Designing a minibinder against an IraD/Gp25-like protein

The surface this binder covers on its target, an IraD/Gp25-like domain-containing protein from Actinomycetes, is largely nonpolar. It spans a tryptophan-bearing helix, neighboring loops, and a strand leading into the C-terminal tail.

Target sequence: MTNPDLIGSGWAFPGQITPGGSVRLVTGAEEIDAALRMILSTAPGERLMRPDFGCAMWEQVFAPVDANTLGLIEQSVRDAITRWEPRVEATTVQALAAGDGARVDIEIAYRVVATNDYRNLVYPFYVIPHEEPAP

Starting binder, 72 residues: DPDEEYRRFLRFIRELYREARERGIDTEEEFADFFYDFLDENEELLELIRNLFPPLPLEFIRYELWEQLQRR

Modelled complex:
């Protein structure tokens, strides 16, 4: 039996949720992508009903972008996906310094367990640098 | 350009520090009042914060900026 969300996916803009309160149906793959992005965009403690939901990488937002910080981000992302998105297995998680050195591109390769499909997403994570302010 | 918003954010933060120093702000309570007034006067900064750092509460950012203003 095909999921009704697949039937409705042709009627909506891909990857969007209507802000006016309308429910937009998404496909299984789009649903998983959205769930992963929700986990990454949530800091633990943000949700009152589920205070441990989210990703601990936001603890690094004021950290210097060095190998230690990149490693902590990678581990935080892997832990969050493992805990909160059981429909996937993260096969690689890489945090790579990009842009002018304050953007971290988080590259995630994952396998959808039920279908054995391999997919990717990239999440940009910006730090607030610890710069000495001019007097 | 996805990095342009970040550069604008940094310019706002530099201006915020400059104004705080010019006013002689030397308590956390004075900085808090100043910080929220600055956001009210610079609505673009609030949008930039929400785009760049979606889960961060404003009070967390305020506290960290206050700590940096107190540099040793």
């Amino acid at each position: 039996m095909t999921n009704p969300d697949l039937i409705g996916s042709g009627w909506a803009f891909p990857g969007q949720i209507t802000p006016g309160g309308s429910v937009r149906l998404v496909t299984g793959a789009e649903e998983i992508d959205a769930a992963l992005r929700m986990i990454l965009s949530t800091a633990p403690g943000e949700r009152l009903m589920r205070p441990d939901f989210g990703c601990a990488m936001w603890e690094q937002v004021f950290a210097p972008v060095d190998a230690n910080t990149l490693g902590l981000i990678e581990q935080s992302v892997r832990d969050a996906i493992t805990r909160w998105e059981p429909r996937v297995e993260a096969t690689t998680v890489q945090a790579l310094a990009a842009g002018d050195g304050a953007r971290v591109d988080i590259e995630i390769a994952y396998r959808v367990v039920a279908t054995n499909d391999y997919r990717n997403l990239v999440y940009p994570f910006y730090v607030i640098p610890h710069e000495e302010p001019a007097p | 350009d996805p990095d342009e918003e970040y550069r604008r954010f940094l310019r706002f933060i530099r201006e915020l520090y400059r104004e705080a120093r010019e006013r002689g702000i030397d308590t956390e309570e004075e900085f808090a009042d100043f910080f929220y007034d600055f956001l009210d006067e610079n609505e673009e900064l609030l949008e930039l914060i929400r785009n760049l750092f979606p889960p961060l509460p404003l009070e967390f950012i305020r506290y960290e900026l206050w700590e940096q203003l107190q540099r040793r």

All structures and outcomes here are computed, and none has been checked by experiment. Each candidate is built on and compared with the template, meaning the best design so far.

1. Annotation for Tyr6Gly: predicted to reduce affinity. In the template, Tyr6 on binder helix 1 rests against target Ala102 and Tyr126 and hydrogen-bonds to the backbone of target Val127. With glycine there, the binder cannot be placed reliably. Losing the side chain probably empties this contact site, and glycine may also loosen the helix.

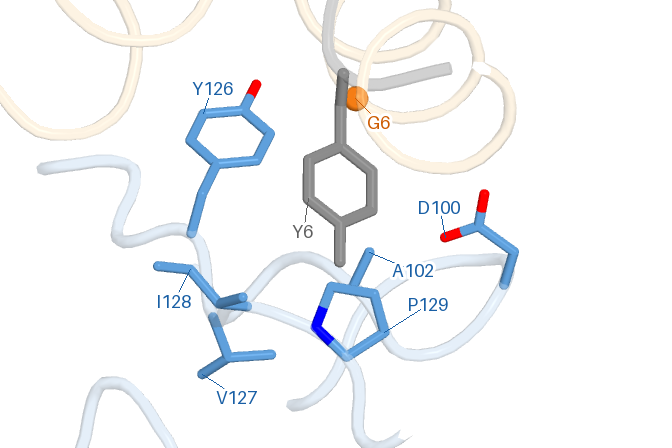
Tyr6Gly, with the old side chain in gray, the new residue in orange, and target residues including Ala102, Tyr126 and Val127 in blue. The close-ups each come from a single predicted structure, whose polar contacts are dashed; the text goes by what most predictions agree on, which may be fewer bonds.

2. The binder bearing Arg14Lys + Leu56Val is predicted to perform like the template, so neither mutation is kept. Position 14 on helix 1 makes no lasting target contact with either side chain. In the binder's loop, valine meets target Trp58 and Val61 as leucine does, suggesting that a smaller hydrophobe is tolerated. Binder Ile61 also picks up target Ile128.

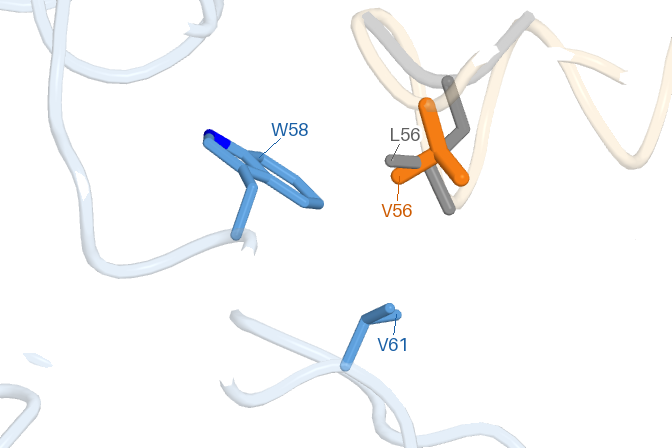
Leu56Val beside target Trp58 and Val61.

3. The way I see it, Tyr6Ala + Pro55Ala + Leu56Gly is a predicted loss for binding. The template's Pro55 nestles against target Ser41, Thr42, Ala43 and Trp58, with binder Leu56 alongside. The candidate has no dependable binding mode. Trimming helix 1 and the loop together plausibly removes too much nonpolar surface, though the blame cannot be divided.

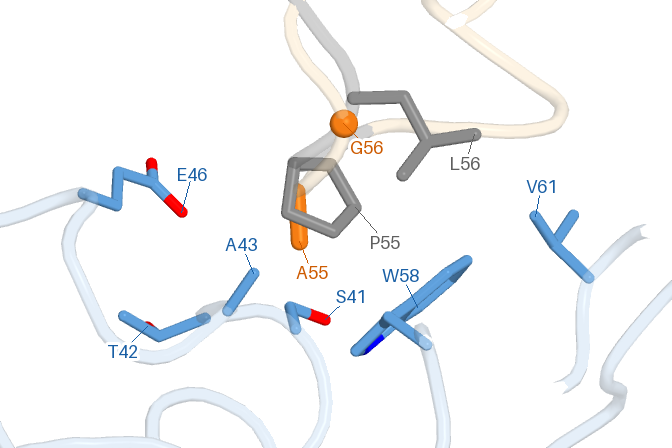
Pro55Ala + Leu56Gly, overlaid on the template's pose, near target Ser41, Trp58 and Val61.

4. The short version for Tyr6Trp + Phe9Tyr + Leu56Lys: worse binding is expected. Phe9 on binder helix 1 originally leans on target Ile128. The mutations enlarge one ring, add a hydroxyl to another, and put a charge where leucine meets target Trp58 and Val61. Any of these could disturb packing, but the new placement is too uncertain to say.

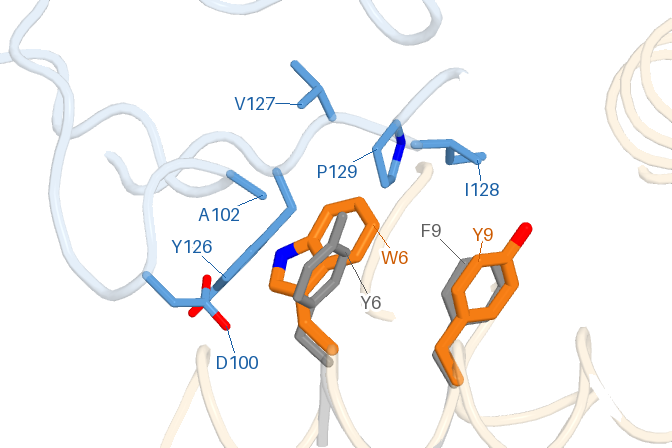
Tyr6Trp + Phe9Tyr, superimposed on the template's pose, near target Tyr126 and Ile128.

5. Annotation for Tyr6Phe + Arg7Pro + Phe53Met: lower computed affinity. In the template, Arg7 only grazes target Asp100, while loop residue Phe53 lies against target Val61, Tyr126 and Ile128. No trustworthy complex emerges for the candidate. Proline could distort helix 1, but the lost hydroxyl at 6 and lost ring at 53 are also suspects.

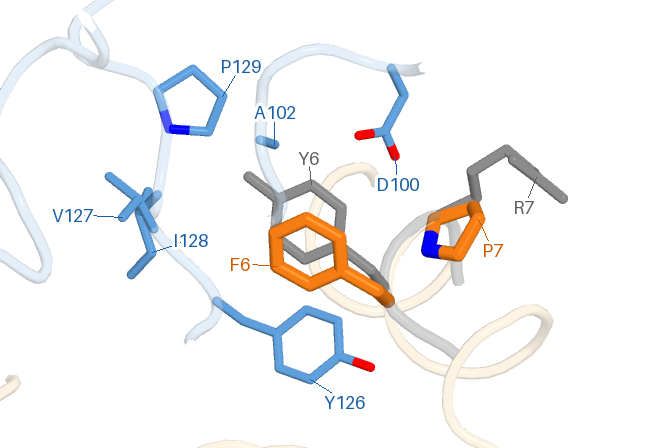
Tyr6Phe + Arg7Pro near target Asp100, Ala102 and Tyr126.

6. The binder bearing Pro55Asn underperforms the template in the prediction. Proline's fit against target Trp58 and the Ser41 to Ala43 stretch gives way to an uncertain placement. This lone mutation shows that the position matters in itself, probably because proline supplies both a nonpolar ring and a constrained loop backbone.

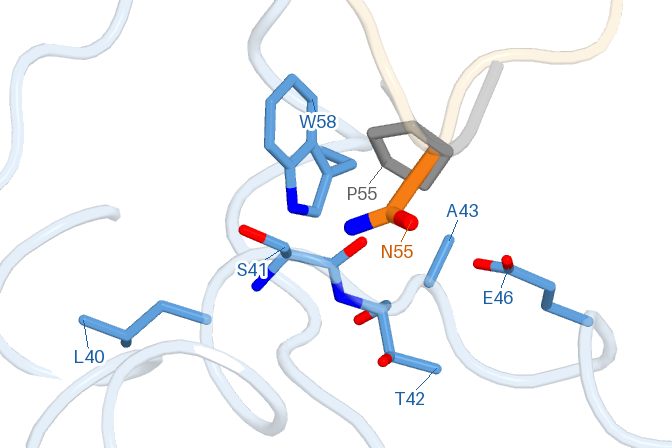
Pro55Asn, overlaid on the template's pose, near target Ser41, Thr42, Ala43 and Trp58.

7. As I read it, Phe53Asp is a loss for modelled binding. The ring that joins target Val61, Tyr126 and Ile128 is gone, and the binder finds no convincing position. A short carboxylate is costly to pull out of water and presumably cannot fill this hydrophobic site.

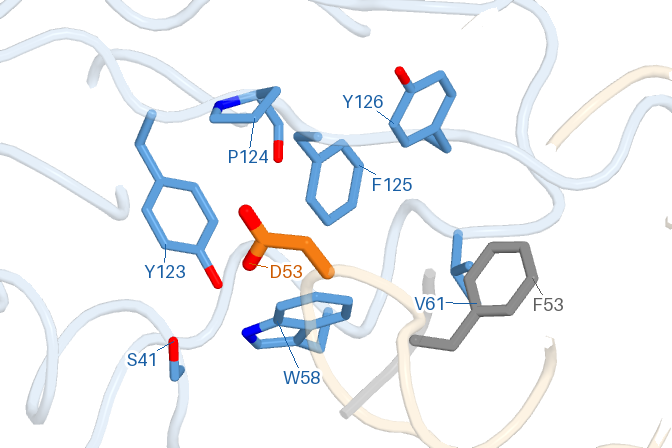
Phe53Asp, placed on the template's pose, near target Trp58, Val61 and Tyr126.

8. The short version for Tyr6Met + Leu56Trp + Glu64Leu: weaker predicted binding. All replace interface residues, including Glu64 on helix 4, which lies against target Phe62. Tryptophan might crowd target Trp58 and Val61, but without a reliable complex the cause stays open. The starting design remains the template.

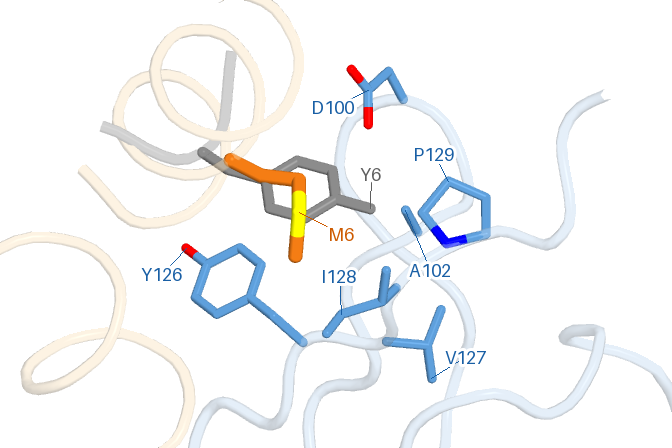
Tyr6Met, overlaid on the template's pose, near target Ala102 and Tyr126.

9. Annotation for Tyr17Arg + Arg72Gln: predicted to enhance affinity. Tyr17 on helix 1 has no consistent target contact, whereas arginine hydrogen-bonds to the backbone of target Pro129 and lies along Glu131. A long, positive side chain suits this acidic part of the tail. Binder position 72 stays out of contact, so Arg17 is the likelier contributor, though it is not tested alone. Both mutations enter the template.

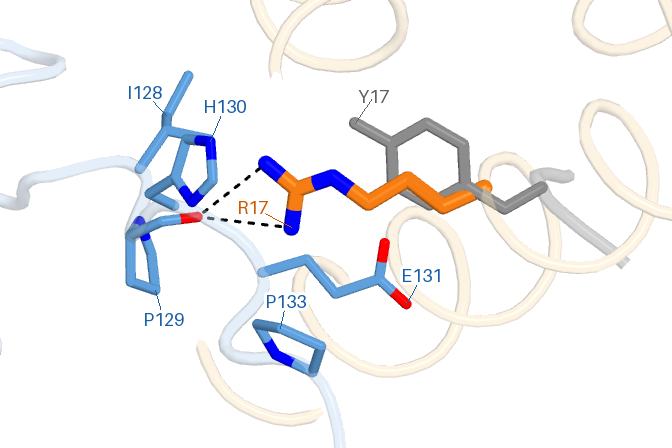
Tyr17Arg beside target Pro129, His130 and Glu131.

10. The binder bearing Glu64Gly is computed to outperform the template. Glutamate rests on target Phe62, which glycine hardly reaches. However, binder Phe60 gains contact with target Val61, and binder Gln68 gains a hydrogen bond to the backbone of target Ile128. My inference is that removing a charged side chain lets helix 4 settle more snugly. Gly64 is carried forward.

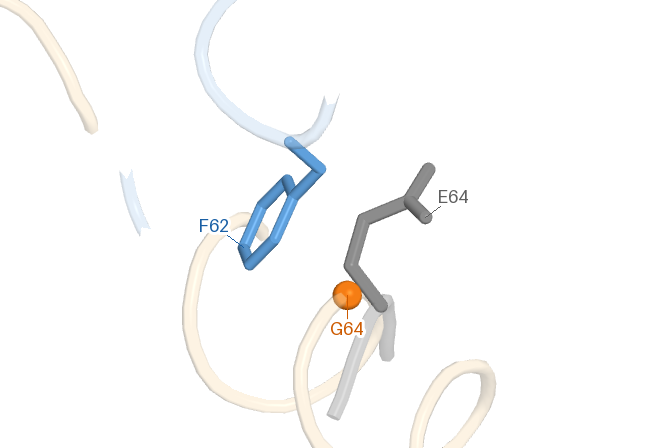
Glu64Gly next to target Phe62.

11. The way I see it, Gln68Arg costs predicted affinity. Both side chains reach from helix 4 to target Phe62 and His130, but arginine hydrogen-bonds to the backbone of target Phe62 instead of Ile128. Glutamine's shorter amide seems to make the more useful link, and the template keeps it.

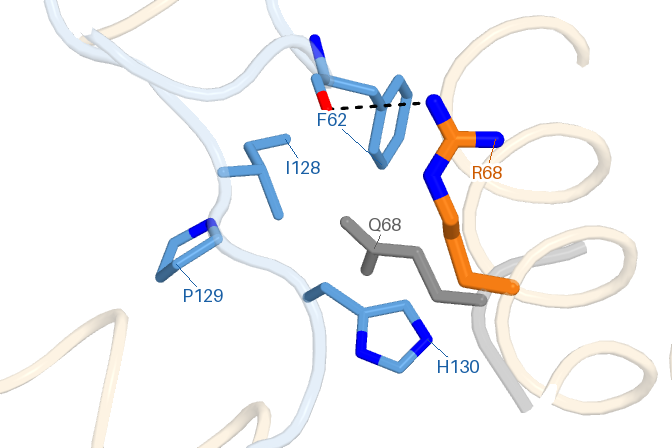
Gln68Arg among target Phe62, Ile128 and His130.

12. The short version for Tyr6Leu + Leu52Phe + Phe60Tyr: better binding is expected. Leu6 gives up the hydrogen bond to target Val127 but keeps target Ala102 and Tyr126 and adds Gly99. Phe52 on helix 3 puts a ring against target Tyr126 in place of leucine, while Tyr60 keeps target Phe62 and loses Val61. Elsewhere, binder Leu10, Phe53 and Ile61 gain target Ala102, Val127 and Ile128, respectively, and binder Asp3 loses its hydrogen bond to target Tyr126. Broader nonpolar packing seems to outweigh the lost bonds. No single mutation can be credited, and all three join the template.

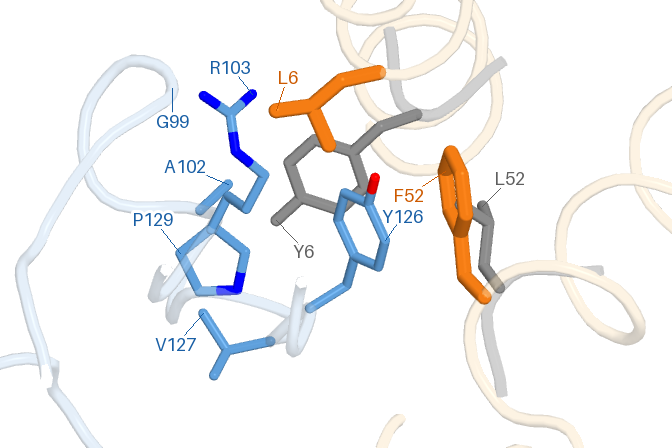
Tyr6Leu + Leu52Phe near target Gly99, Ala102 and Tyr126.

13. Annotation for Pro2Met + Leu45Phe + Leu69Phe: neutral for predicted affinity. Met2, at the start of helix 1, reaches target Tyr126, where proline has no stable contact. Binder positions 45 and 69, on helices 3 and 4, stay off the interface. The added contact brings no evident net benefit, so the template stands.

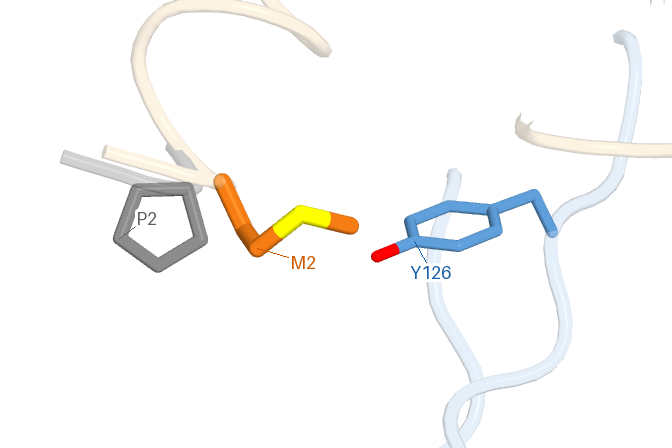
Pro2Met beside target Tyr126.

14. The binder bearing Tyr63Arg is modelled as level with the template. Neither side chain at this helix 4 position steadily engages the target, which probably explains why trading a ring for a charge matters so little. The mutation is not kept.

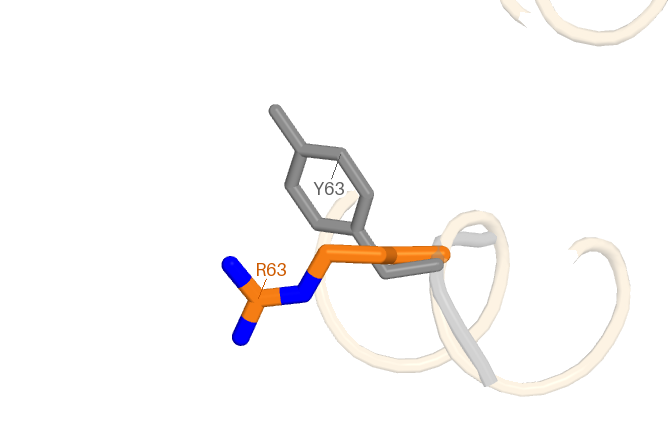
Tyr63Arg, with no target residue close enough to draw.

15. To my eye, Arg71Gln is a non-event for predicted binding. Near the end of helix 4, both residues merely brush target His130, so the positive charge apparently contributes little. Arg71 stays.

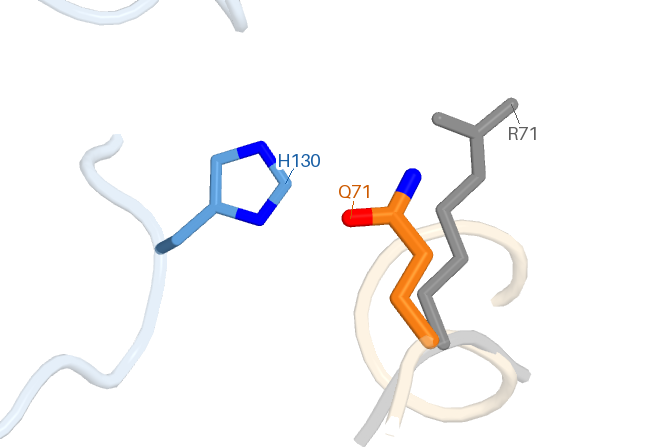
Arg71Gln near target His130.

16. The short version for Phe53Val + Pro55Phe: far worse predicted binding. The template's Phe53 touches target Trp58, Val61, Tyr126, Val127 and Ile128, but valine retains only Trp58. Phe55 keeps target Ser41 while losing Thr42, Ala43 and Trp58, and binder Pro54 also comes off Trp58. Both replacements are hydrophobic, so shape and loop geometry appear to matter as well. The pair is dropped.

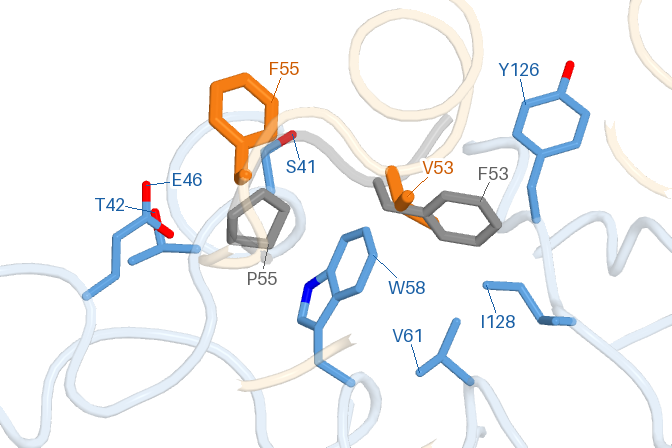
Phe53Val + Pro55Phe near target Ser41, Trp58, Val61 and Tyr126.

17. Annotation for Leu69Phe: no expected change in affinity. Neither residue holds a target contact from this spot on helix 4, in agreement with candidate 13. The template keeps leucine.

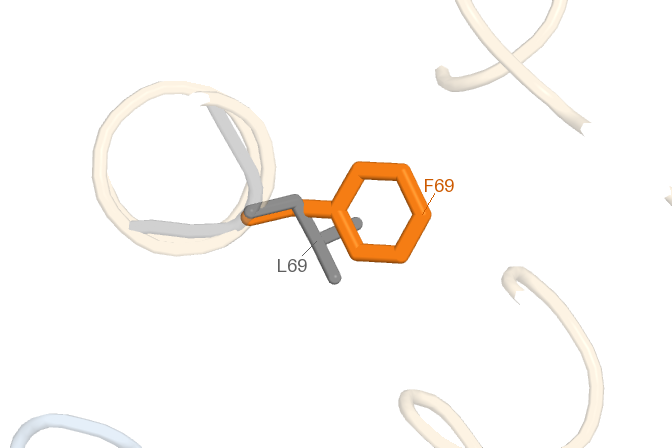
Leu69Phe, with no target residue near enough to show.

18. The binder bearing Ile13Leu + Tyr63Arg is predicted to match the template. Position 13 on helix 1 only skims target Ile128 with either isomer, and binder position 63 again lacks a steady partner. The contacts scarcely change, and neither mutation is adopted.

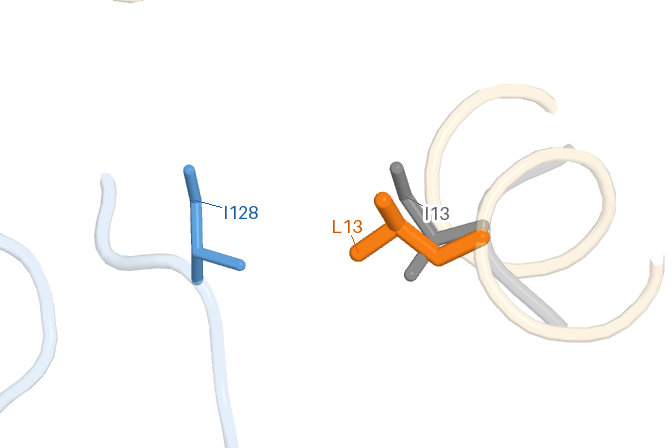
Ile13Leu near target Ile128.

The best design overall is candidate 12, which carries Tyr6Leu + Tyr17Arg + Leu52Phe + Phe60Tyr + Glu64Gly + Arg72Gln. Its predicted binding is far better than the starting design's, and its interface is modelled with confidence.

Final sequence: DPDEELRRFLRFIRELRREARERGIDTEEEFADFFYDFLDENEELLELIRNFFPPLPLEYIRYGLWEQLQRQ

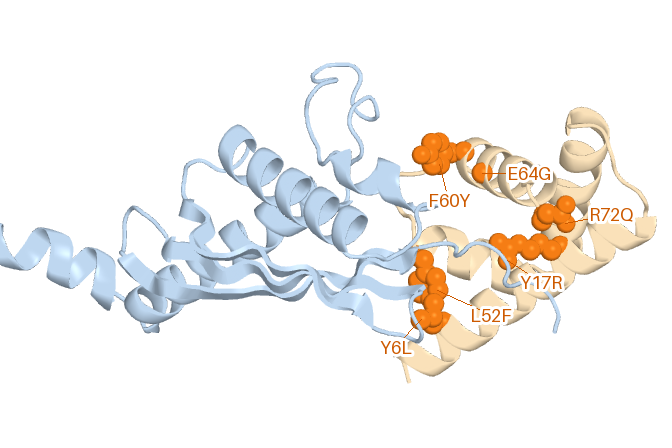
The final complex, with the target in pale blue, the binder in pale orange, and side chains that differ from the start as orange spheres.

The predictions favor a closely fitted, nonpolar binder loop: Phe53 bridging the target's Trp58 helix and Tyr126 strand, Pro54 on target Trp58, Pro55 against target Ser41 to Ala43, and leucine or valine at 56. Beside it, Phe52 covers target Tyr126.

On binder helix 1, they favor hydrophobic residues at 6, 9 and 10, flanked by complementary charges. In the final model, Asp3 forms a salt bridge with target Arg103 and Arg21 forms one with target Glu131, while Arg17 hydrogen-bonds to the backbone of target Pro129. On helix 4, the preferred arrangement has a ring at 60 and Leu65 against target Phe62, glycine at 64, and Ile61 on target Ile128, whose backbone is hydrogen-bonded to binder Gln68.

The predictions argue against stripping the side chain from binder position 6, putting aspartate at 53 or asparagine at 55, reshaping those two loop residues together, or swapping Gln68 for arginine. Mutations at peripheral positions such as 63, 69 and 71 are expected to do little.